# A nanobody interface on leucyl/phenylalanyl-tRNA--protein transferase

The nanobody covered a surface of helices, strand and loops on the leucyl/phenylalanyl-tRNA--protein transferase of Endozoicomonas, where charged side chains lay among aliphatic and aromatic ones. All structures and binding changes described here were computed, not measured.

Target sequence: MLLNTIHLIVFKVQNFQSLCNIKLSMDIFLHQLNPVKADFPPVSEALEQPNGLLAFAGTLNTPTLLTAYQQGIFPWFNEGEPILWWSPDPRMIIRPESLHISRSMKKELRRHNYQITIDQNFSGVMHQCRVLREHAEGTWITNQMEAAYNQLHREGYAHSVEITDDGELVGGIYGLAMDRMFFGESMFSKKTNASKLAIIYLCRFLAEQGIKILDCQVPNPHLESLGAIRIPRHLFMKYLKRYCRSTESVANWN

Starting nanobody: QVQLVESGGGLVQPGGSLRLSCAASGFPFRYYGMNWVRQPPGKGLEWVSGIFRYRGSAVYADSVEGRFTIIRDNDKKMVYLQMTSLKTEDTAVYYCAKDPFGLGGKDLEDLAHEGQGTQVTVSS

Predicted structure:
């Protein structure tokens, strides 16, 4: 048997209705990760409800995170929960070379005097994503997640685009780069169009550098307006097999 | 304030060489694509060459490929255009232009040129 039996411990964070829906299955089979090894089950074993839940526990160390992303899996959990691992179906992606920007949007972006940098304030971008989501909808960017992703950044795997206005951080996006893939994690905007400029700049950089897929993970209407598409998870896994054969990015982030 | 200051133009004979310089300030230069555009006498602007951010690849208009070389120096915040085998058709005011969005490419509408330019005159 590849899975441990989980009766109710996995979802302490959902409203009672969500817990009841999962609980009413009684004997859901959810794989418990080994605390030392990244022993993820096949993504085909992810639950349909909730969409994409695959495993729990494990650690957020660099080897585990890189293994997860290479297999189409990412952590997503709230404060006080165990680590939860997901691979949803469908997956949302952007092809950086196919990003479309209308003339009216280009004109609007030119009105701002924003400035753009890469990797000059990764911790600031991630922290703003955490703070602004806590304010709006509760947070999945926990202290554990911040620490883990700042470590990925120090090791050269995680990267950010910063948008500043007169020295003030007003927007940004961060994620992981491996081989020809970029896994987008979160973005924020404190001023008009700041996050939009961040992802546009990122996509153009990714295209120049030979990155083929920007993984958006879950559906996002904001990204759909920029040309993000939903694809079946099995097709996403084929892209990973083709474009993510190494943990080392093809892009020059220095 | 973004500033782009072009220099190095002058009068040169056909077949000659010239090196244009662009000093950039007021923005994080390394993260922006840079371009040269020119305005021949009595004509509109035309794109000459571009270089992607960081140490990115260079691209050239067909009319100058093989004769001109664009170079960037991120430490000094400089862009250069090394011109060789100059022709009378290369006579123009040359402008340095910033790509403010990293969008790249040859679309003049996307480029911000803010300097006064530098005159290049190729004449016998």
């Amino acid at each position: 048997m590849l899975l441990n039996t989980i009766h109710l411990i996995v979802f302490k964070v959902q409203n009672f209705q969500s817990l009841c829906n999962i609980k009413l299955s009684m004997d859901i089979f959810l794989h418990q990760l080994n605390p030392v090894k990244a022993d993820f089950p096949p993504v085909s074993e992810a639950l349909e409800q909730p969409n994409g839940l695959l495993a729990f526990a494990g650690t957020l160390n660099t080897p585990t995170l890189l293994t997860a992303y290479q297999q189409g899996i990412f952590p997503w959990f709230n404060e006080g929960e165990p680590i939860l691992w997901w691979s949803p179906d469908p997956r949302m992606i952007i092809r950086p070379e196919s990003l479309h920007i209308s003339r009216s949007m280009k004109k609007e972006l030119r009105r701002h005097n924003y400035q753009i940098t890469i990797d000059q304030n990764f911790s600031g971008v991630m922290h703003q994503c955490r703070v602004l989501r806590e304010h709006a909808e509760g947070t999945w960017i926990t202290n554990q997640m911040e620490a883990a992703y700042n470590q990925l950044h120090r090791e050269g795997y995680a990267h950010s685009v910063e948008i500043t206005d007169d020295g003030e951080l007003v927007g940004g996006i961060y994620g992981l780069a491996m081989d020809r893939m970029f896994f987008g994690e979160s973005m924020f905007s404190k001023k008009t169009n700041a996050s939009k400029l961040a992802i546009i700049y990122l996509c153009r950089f990714l295209a120049e550098q030979g990155i083929k897929i920007l993984d958006c993970q879950v559906p996002n209407p904001h990204l759909e307006s920029l040309g993000a598409i939903r694809i079946p998870r099995h097709l996403f896994m084929k892209y990973l097999k083709r474009y993510c054969r190494s943990t080392e990015s093809v892009a020059n982030w220095n | 304030q973004v500033q782009l200051v072009e220099s190095g133009g002058g009068l040169v004979q056909p077949g000659g060489s010239l090196r244009l310089s662009c000093a950039a300030s007021g923005f994080p230069f390394r993260y922006y694509g840079m371009n040269w555009v020119r305005q021949p006498p009595g004509k509109g602007l035309e794109w000459v060459s571009g270089i992607f951010r960081y140490r990115g690849s260079a691209v050239y208009a067909d009319s100058v490929e093989g004769r001109f070389t664009i170079i960037r120096d991120n430490d000094k915040k400089m862009v250069y255009l090394q011109m060789t085998s100059l022709k009378t058709e290369d006579t123009a005011v040359y402008y340095c232009a910033k790509d403010p969005f990293g969008l790249g490419g040859k679309d003049l509408e996307d480029l911000a040129h803010e300097g006064q330019g530098t005159q290049v005159t190729v004449s016998s």

Residues were numbered sequentially along each chain, not by an antibody scheme. Each candidate was made from and compared with the baseline, the best design up to that point.

## The target's C-terminal tail

Y54F strengthened the modelled interaction and became the baseline. Binder Y54 had rested against target N252 and N254 and hydrogen-bonded to the N254 backbone. Phenylalanine, which lacks the hydroxyl, kept only the packing with N254. Elsewhere, binder F101 gained contact with target K106, and binder G26 lost its backbone hydrogen bond to target Q115. The hydroxyl appeared dispensable, although these contacts did not clearly explain the gain.

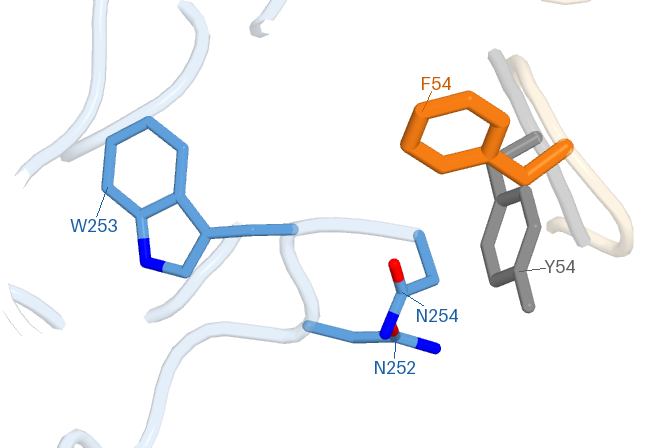
Y54F is shown with the old side chain in gray, the new one in orange, and target N252, W253 and N254 in blue. Dashes in these pictures mark polar contacts in a single prediction; some don't hold up in repeat predictions, and the text doesn't count them.

## The strand and the basic helix

With Y31F/E109W, the modelled interaction became much weaker. Binder Y31 had lain against target T117, I118 and Q120, with hydrogen bonds to Q120 and, through its backbone, Y201. Binder E109 had formed a salt bridge with target R103. The candidate could not be placed reliably, so the loss of the hydroxyl and of the negative charge were only possible causes.

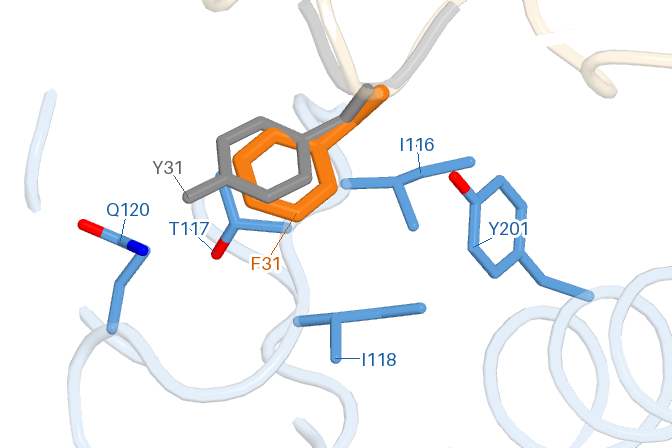
Y31F is shown with target I116, T117, I118, Q120 and Y201.

P28S/E109W also weakened the predicted interaction sharply and gave no trustworthy structure. In the baseline, the ring of binder P28 sat against target Q115 and T117, a fit that small, polar serine might not reproduce. E109W was a suspect because both setbacks included it, but it was not tested alone.

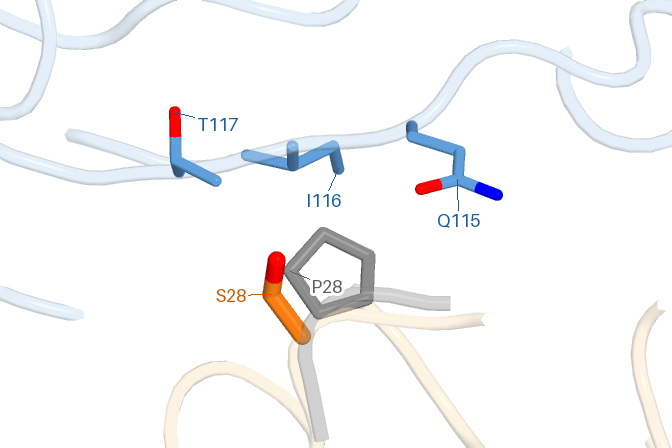
P28S is shown beside target Q115, I116 and T117.

P100Y left the modelled interaction essentially unchanged and was not kept. Binder P100 had touched target R110, whereas tyrosine packed against both L109 and R110 and hydrogen-bonded to their backbone. The bond from binder G26 to target Q115 also returned. The added contacts brought no net benefit, perhaps because polar groups must give up bonds to water to form them.

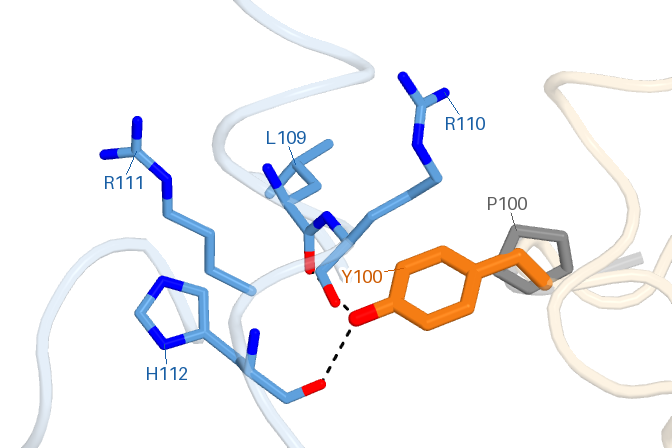
P100Y is shown with target L109, R110, R111 and H112.

A much weaker modelled interaction followed Y31L/Y32Q, and the binder's position became uncertain. The two binder tyrosines had covered the target strand from I116 to I118, with Y31 bonding to Q120 and Y32 to the I116 backbone. Leucine and glutamine probably could not replace these broad rings with polar tips, though their separate effects remained unknown.

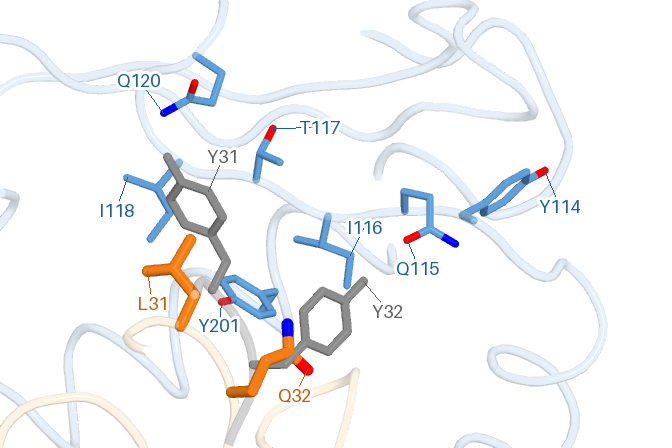
Y31L/Y32Q is shown with target Y114 through I118, Q120 and Y201.

## The basic and aromatic helices

F52S/P100Y made the modelled interaction stronger, and both edits were carried forward. Binder F52 had pressed against target E208, which serine only grazed. Binder Y100 now met target L197 as well as R110, and binder G26 regained its bond to target Q115. Since P100Y alone had been neutral, the gain pointed to F52S, by itself or together with the tyrosine. A small polar residue may be a better neighbor for a carboxylate than a nonpolar ring.

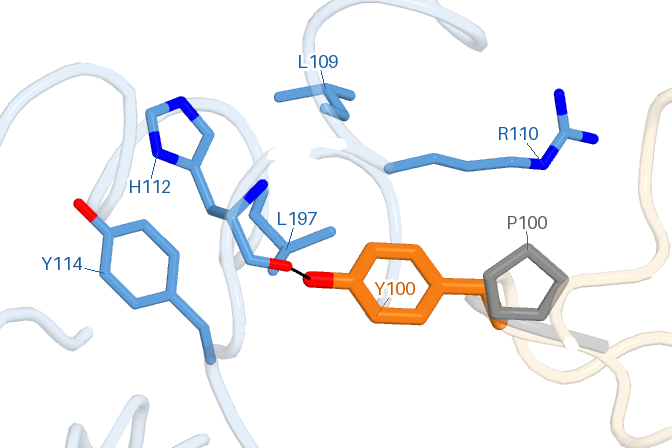
P100Y is shown with target L109, R110, H112, Y114 and L197.

The predicted interaction strengthened with R53P/L103Y, which became the baseline. Proline gave up binder R53's salt bridge to target E208, its hydrogen bond to Y201 and its packing against Y201 and F205. Binder L103 had leaned on target R204, while tyrosine only brushed R204 and E208. Binder F54 shifted from target W253 and N254 to Y201, binder R55 engaged target Q209, and binder Y31 lost its packing with target Q120. Proline may have favored a useful loop shape, but neither edit could be credited alone.

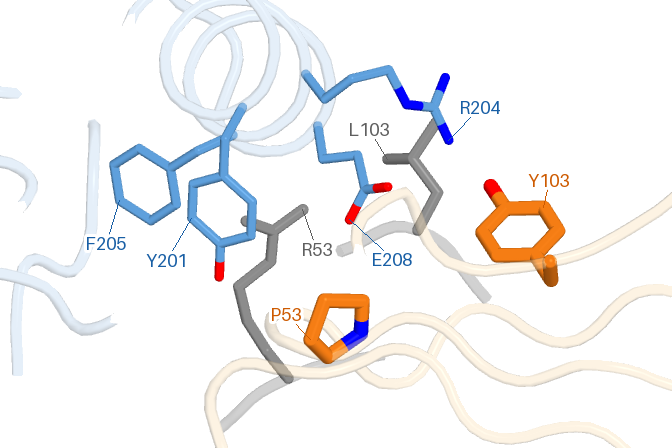
R53P/L103Y is shown with target Y201, R204, F205 and E208.

## The rim near target Q115

G26I made no appreciable difference to the modelled interaction, so the baseline stood. The backbone hydrogen bond from binder G26 to target Q115 gave way to a marginal contact from isoleucine. That bond had already come and gone in earlier candidates and seemed to contribute little.

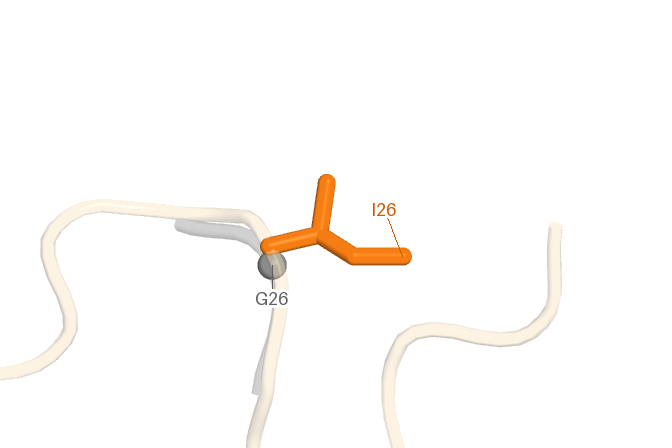
G26I is shown with no target residue near enough to draw.

The modelled interaction also held steady with F27I, which was not retained. Both side chains at binder position 27 only skimmed target Q115, so the ring had little interface contact to lose. Binder D107 lost its packing against target R103 without evident cost.

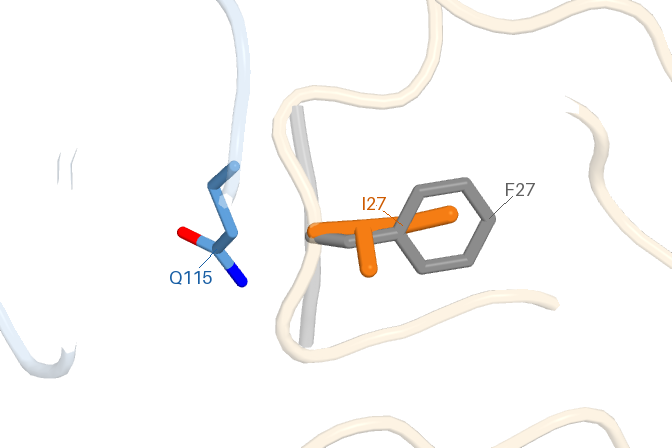
F27I is shown beside target Q115.

## The aromatic helix and the strand

F54T produced about the same predicted interaction and was set aside. Binder F54 had packed against target Y201 and F205. Threonine kept the F205 contact and added a hydrogen bond to target E208, which may have offset its smaller nonpolar surface. An aromatic ring did not appear necessary here.

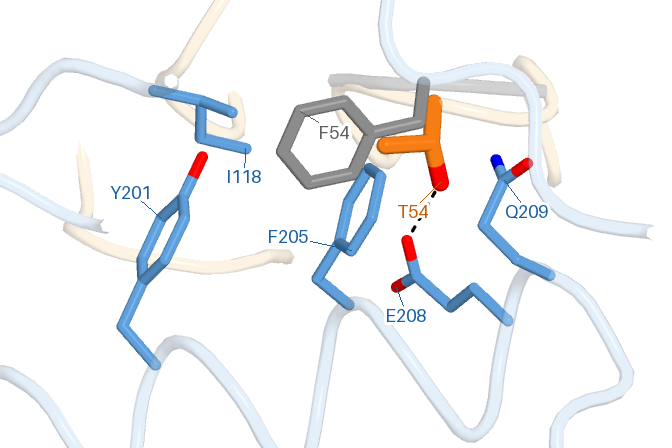
F54T is shown with target I118, Y201, F205, E208 and Q209.

P28F/K106W greatly weakened the modelled interaction, leaving no dependable arrangement of the complex. Binder P28 had fitted against target Q115 and T117, while binder K106 had scarcely reached target R103. Either large ring could have disturbed its loop, as could the loss of proline's backbone constraint.

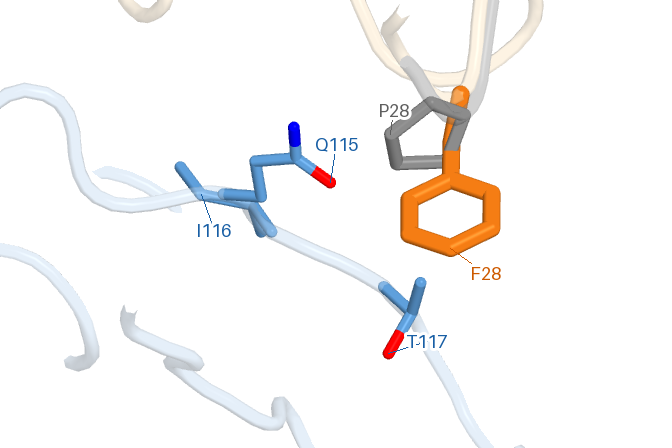
P28F is shown with target Q115, I116 and T117.

F54I gave a stronger modelled interaction and was adopted. Isoleucine kept the contact with target F205 but not Y201. Binder S57 gained a hydrogen bond to target E208, binder Y32 packed against target I116, and binder R55 moved from target Q209 to N252. A salt bridge between binder D99 and target R110 was lost. Given that phenylalanine had outperformed tyrosine and similarly branched but polar threonine had only tied phenylalanine, a compact nonpolar side chain seemed to suit this position.

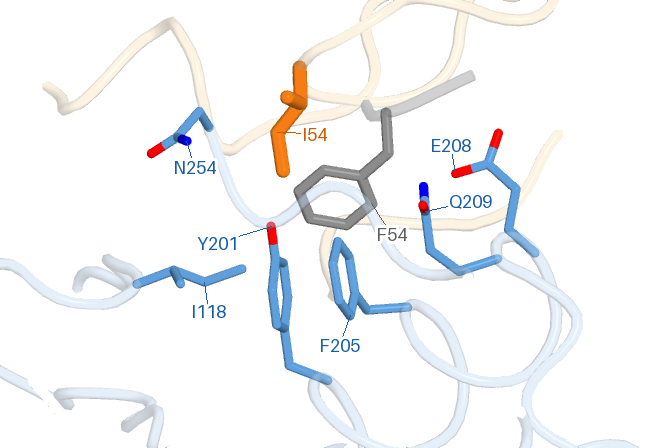
F54I is shown with target I118, Y201, F205, E208, Q209 and N254.

With P28F/Y103L, the predicted interaction was far weaker. In the current baseline, binder Y103 had settled against target Y201, R204, F205 and E208, bonding to E208 and, through its backbone, R204. Leucine retained only packing with R204. Binder F28 still touched target Q115 and T117, and binder Y100 gained contacts with target Y114 and L197, but binder R55, S57 and D110 each lost contacts. Removing the tyrosine was a plausible cause, although P28F had also appeared in an earlier setback.

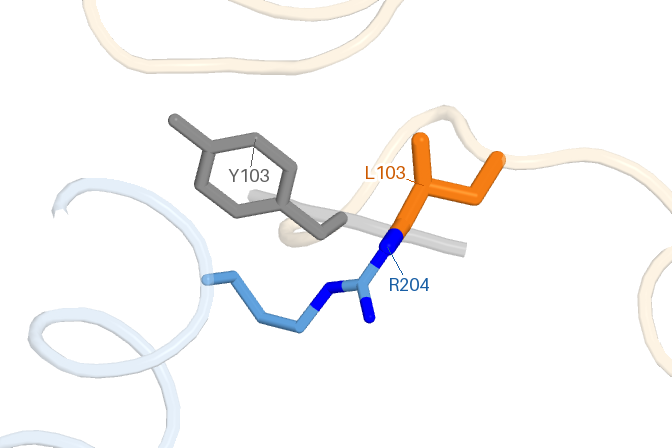
Y103L is shown beside target R204, with the old binder laid onto the new pose.

P53Y alone weakened the modelled interaction substantially. Binder P53 had made only glancing contact with target Y201 and E208. Tyrosine packed against target F205 and hydrogen-bonded to its backbone and to E208. However, the bonds from binder S57 to target E208 and from binder Y103 to target R204 disappeared, as did binder R55's contact with target N252. The larger residue apparently made its own contacts at its neighbors' expense.

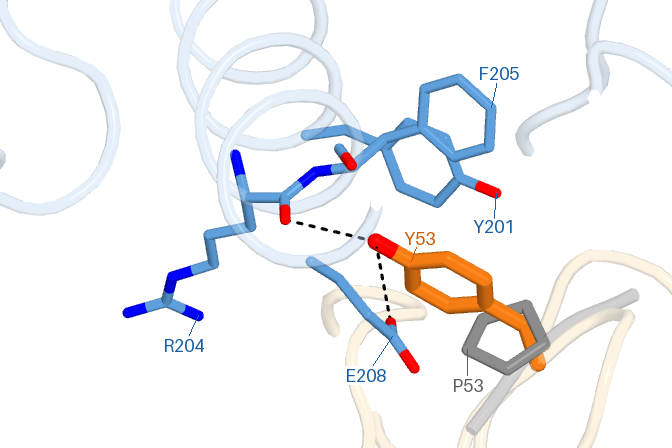
P53Y is shown with target Y201, R204, F205 and E208.

## The whole interface

The best design carried F52S/R53P/Y54I/P100Y/L103Y relative to the start. Its modelled interaction was far stronger, and its interface was predicted with confidence.

Final nanobody: QVQLVESGGGLVQPGGSLRLSCAASGFPFRYYGMNWVRQPPGKGLEWVSGISPIRGSAVYADSVEGRFTIIRDNDKKMVYLQMTSLKTEDTAVYYCAKDYFGYGGKDLEDLAHEGQGTQVTVSS

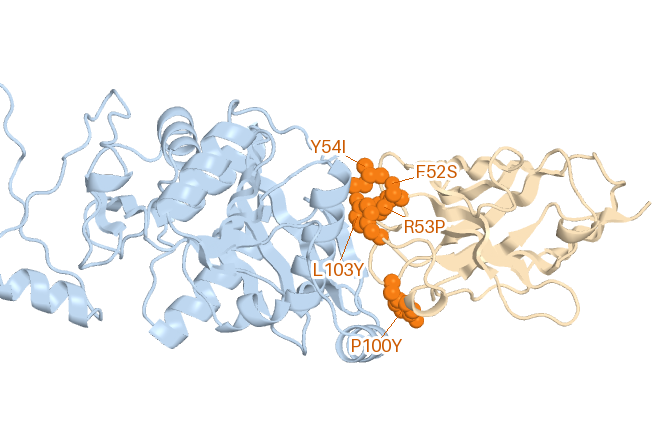
The final complex is shown with the target in pale blue, the binder in pale orange and the side chains that differ from the start as orange spheres.

The predictions favored a binder that held three patches. Along the target strand, binder P28 supplied compact packing, while Y31 and Y32 combined aromatic surface with hydrogen bonds. At the basic helix, acidic binder D110 paired with target K106 and R110, and aromatic binder Y100 and F101 covered target R110, K106, L109 and nearby L197. Around target F205 and E208, the favored binder had small polar residues at 52 and 57, proline at 53, a branched nonpolar residue at 54 and tyrosine at 103.

The predictions tolerated isoleucine at binder positions 26 and 27 but disfavored tyrosine at 53. They also disfavored candidates that replaced binder P28, Y31, Y32 or Y103, or put tryptophan at binder 106 or 109, although those edits were tested only in pairs. Overall, they favored side chains that suited their neighbors over those that merely added contacts.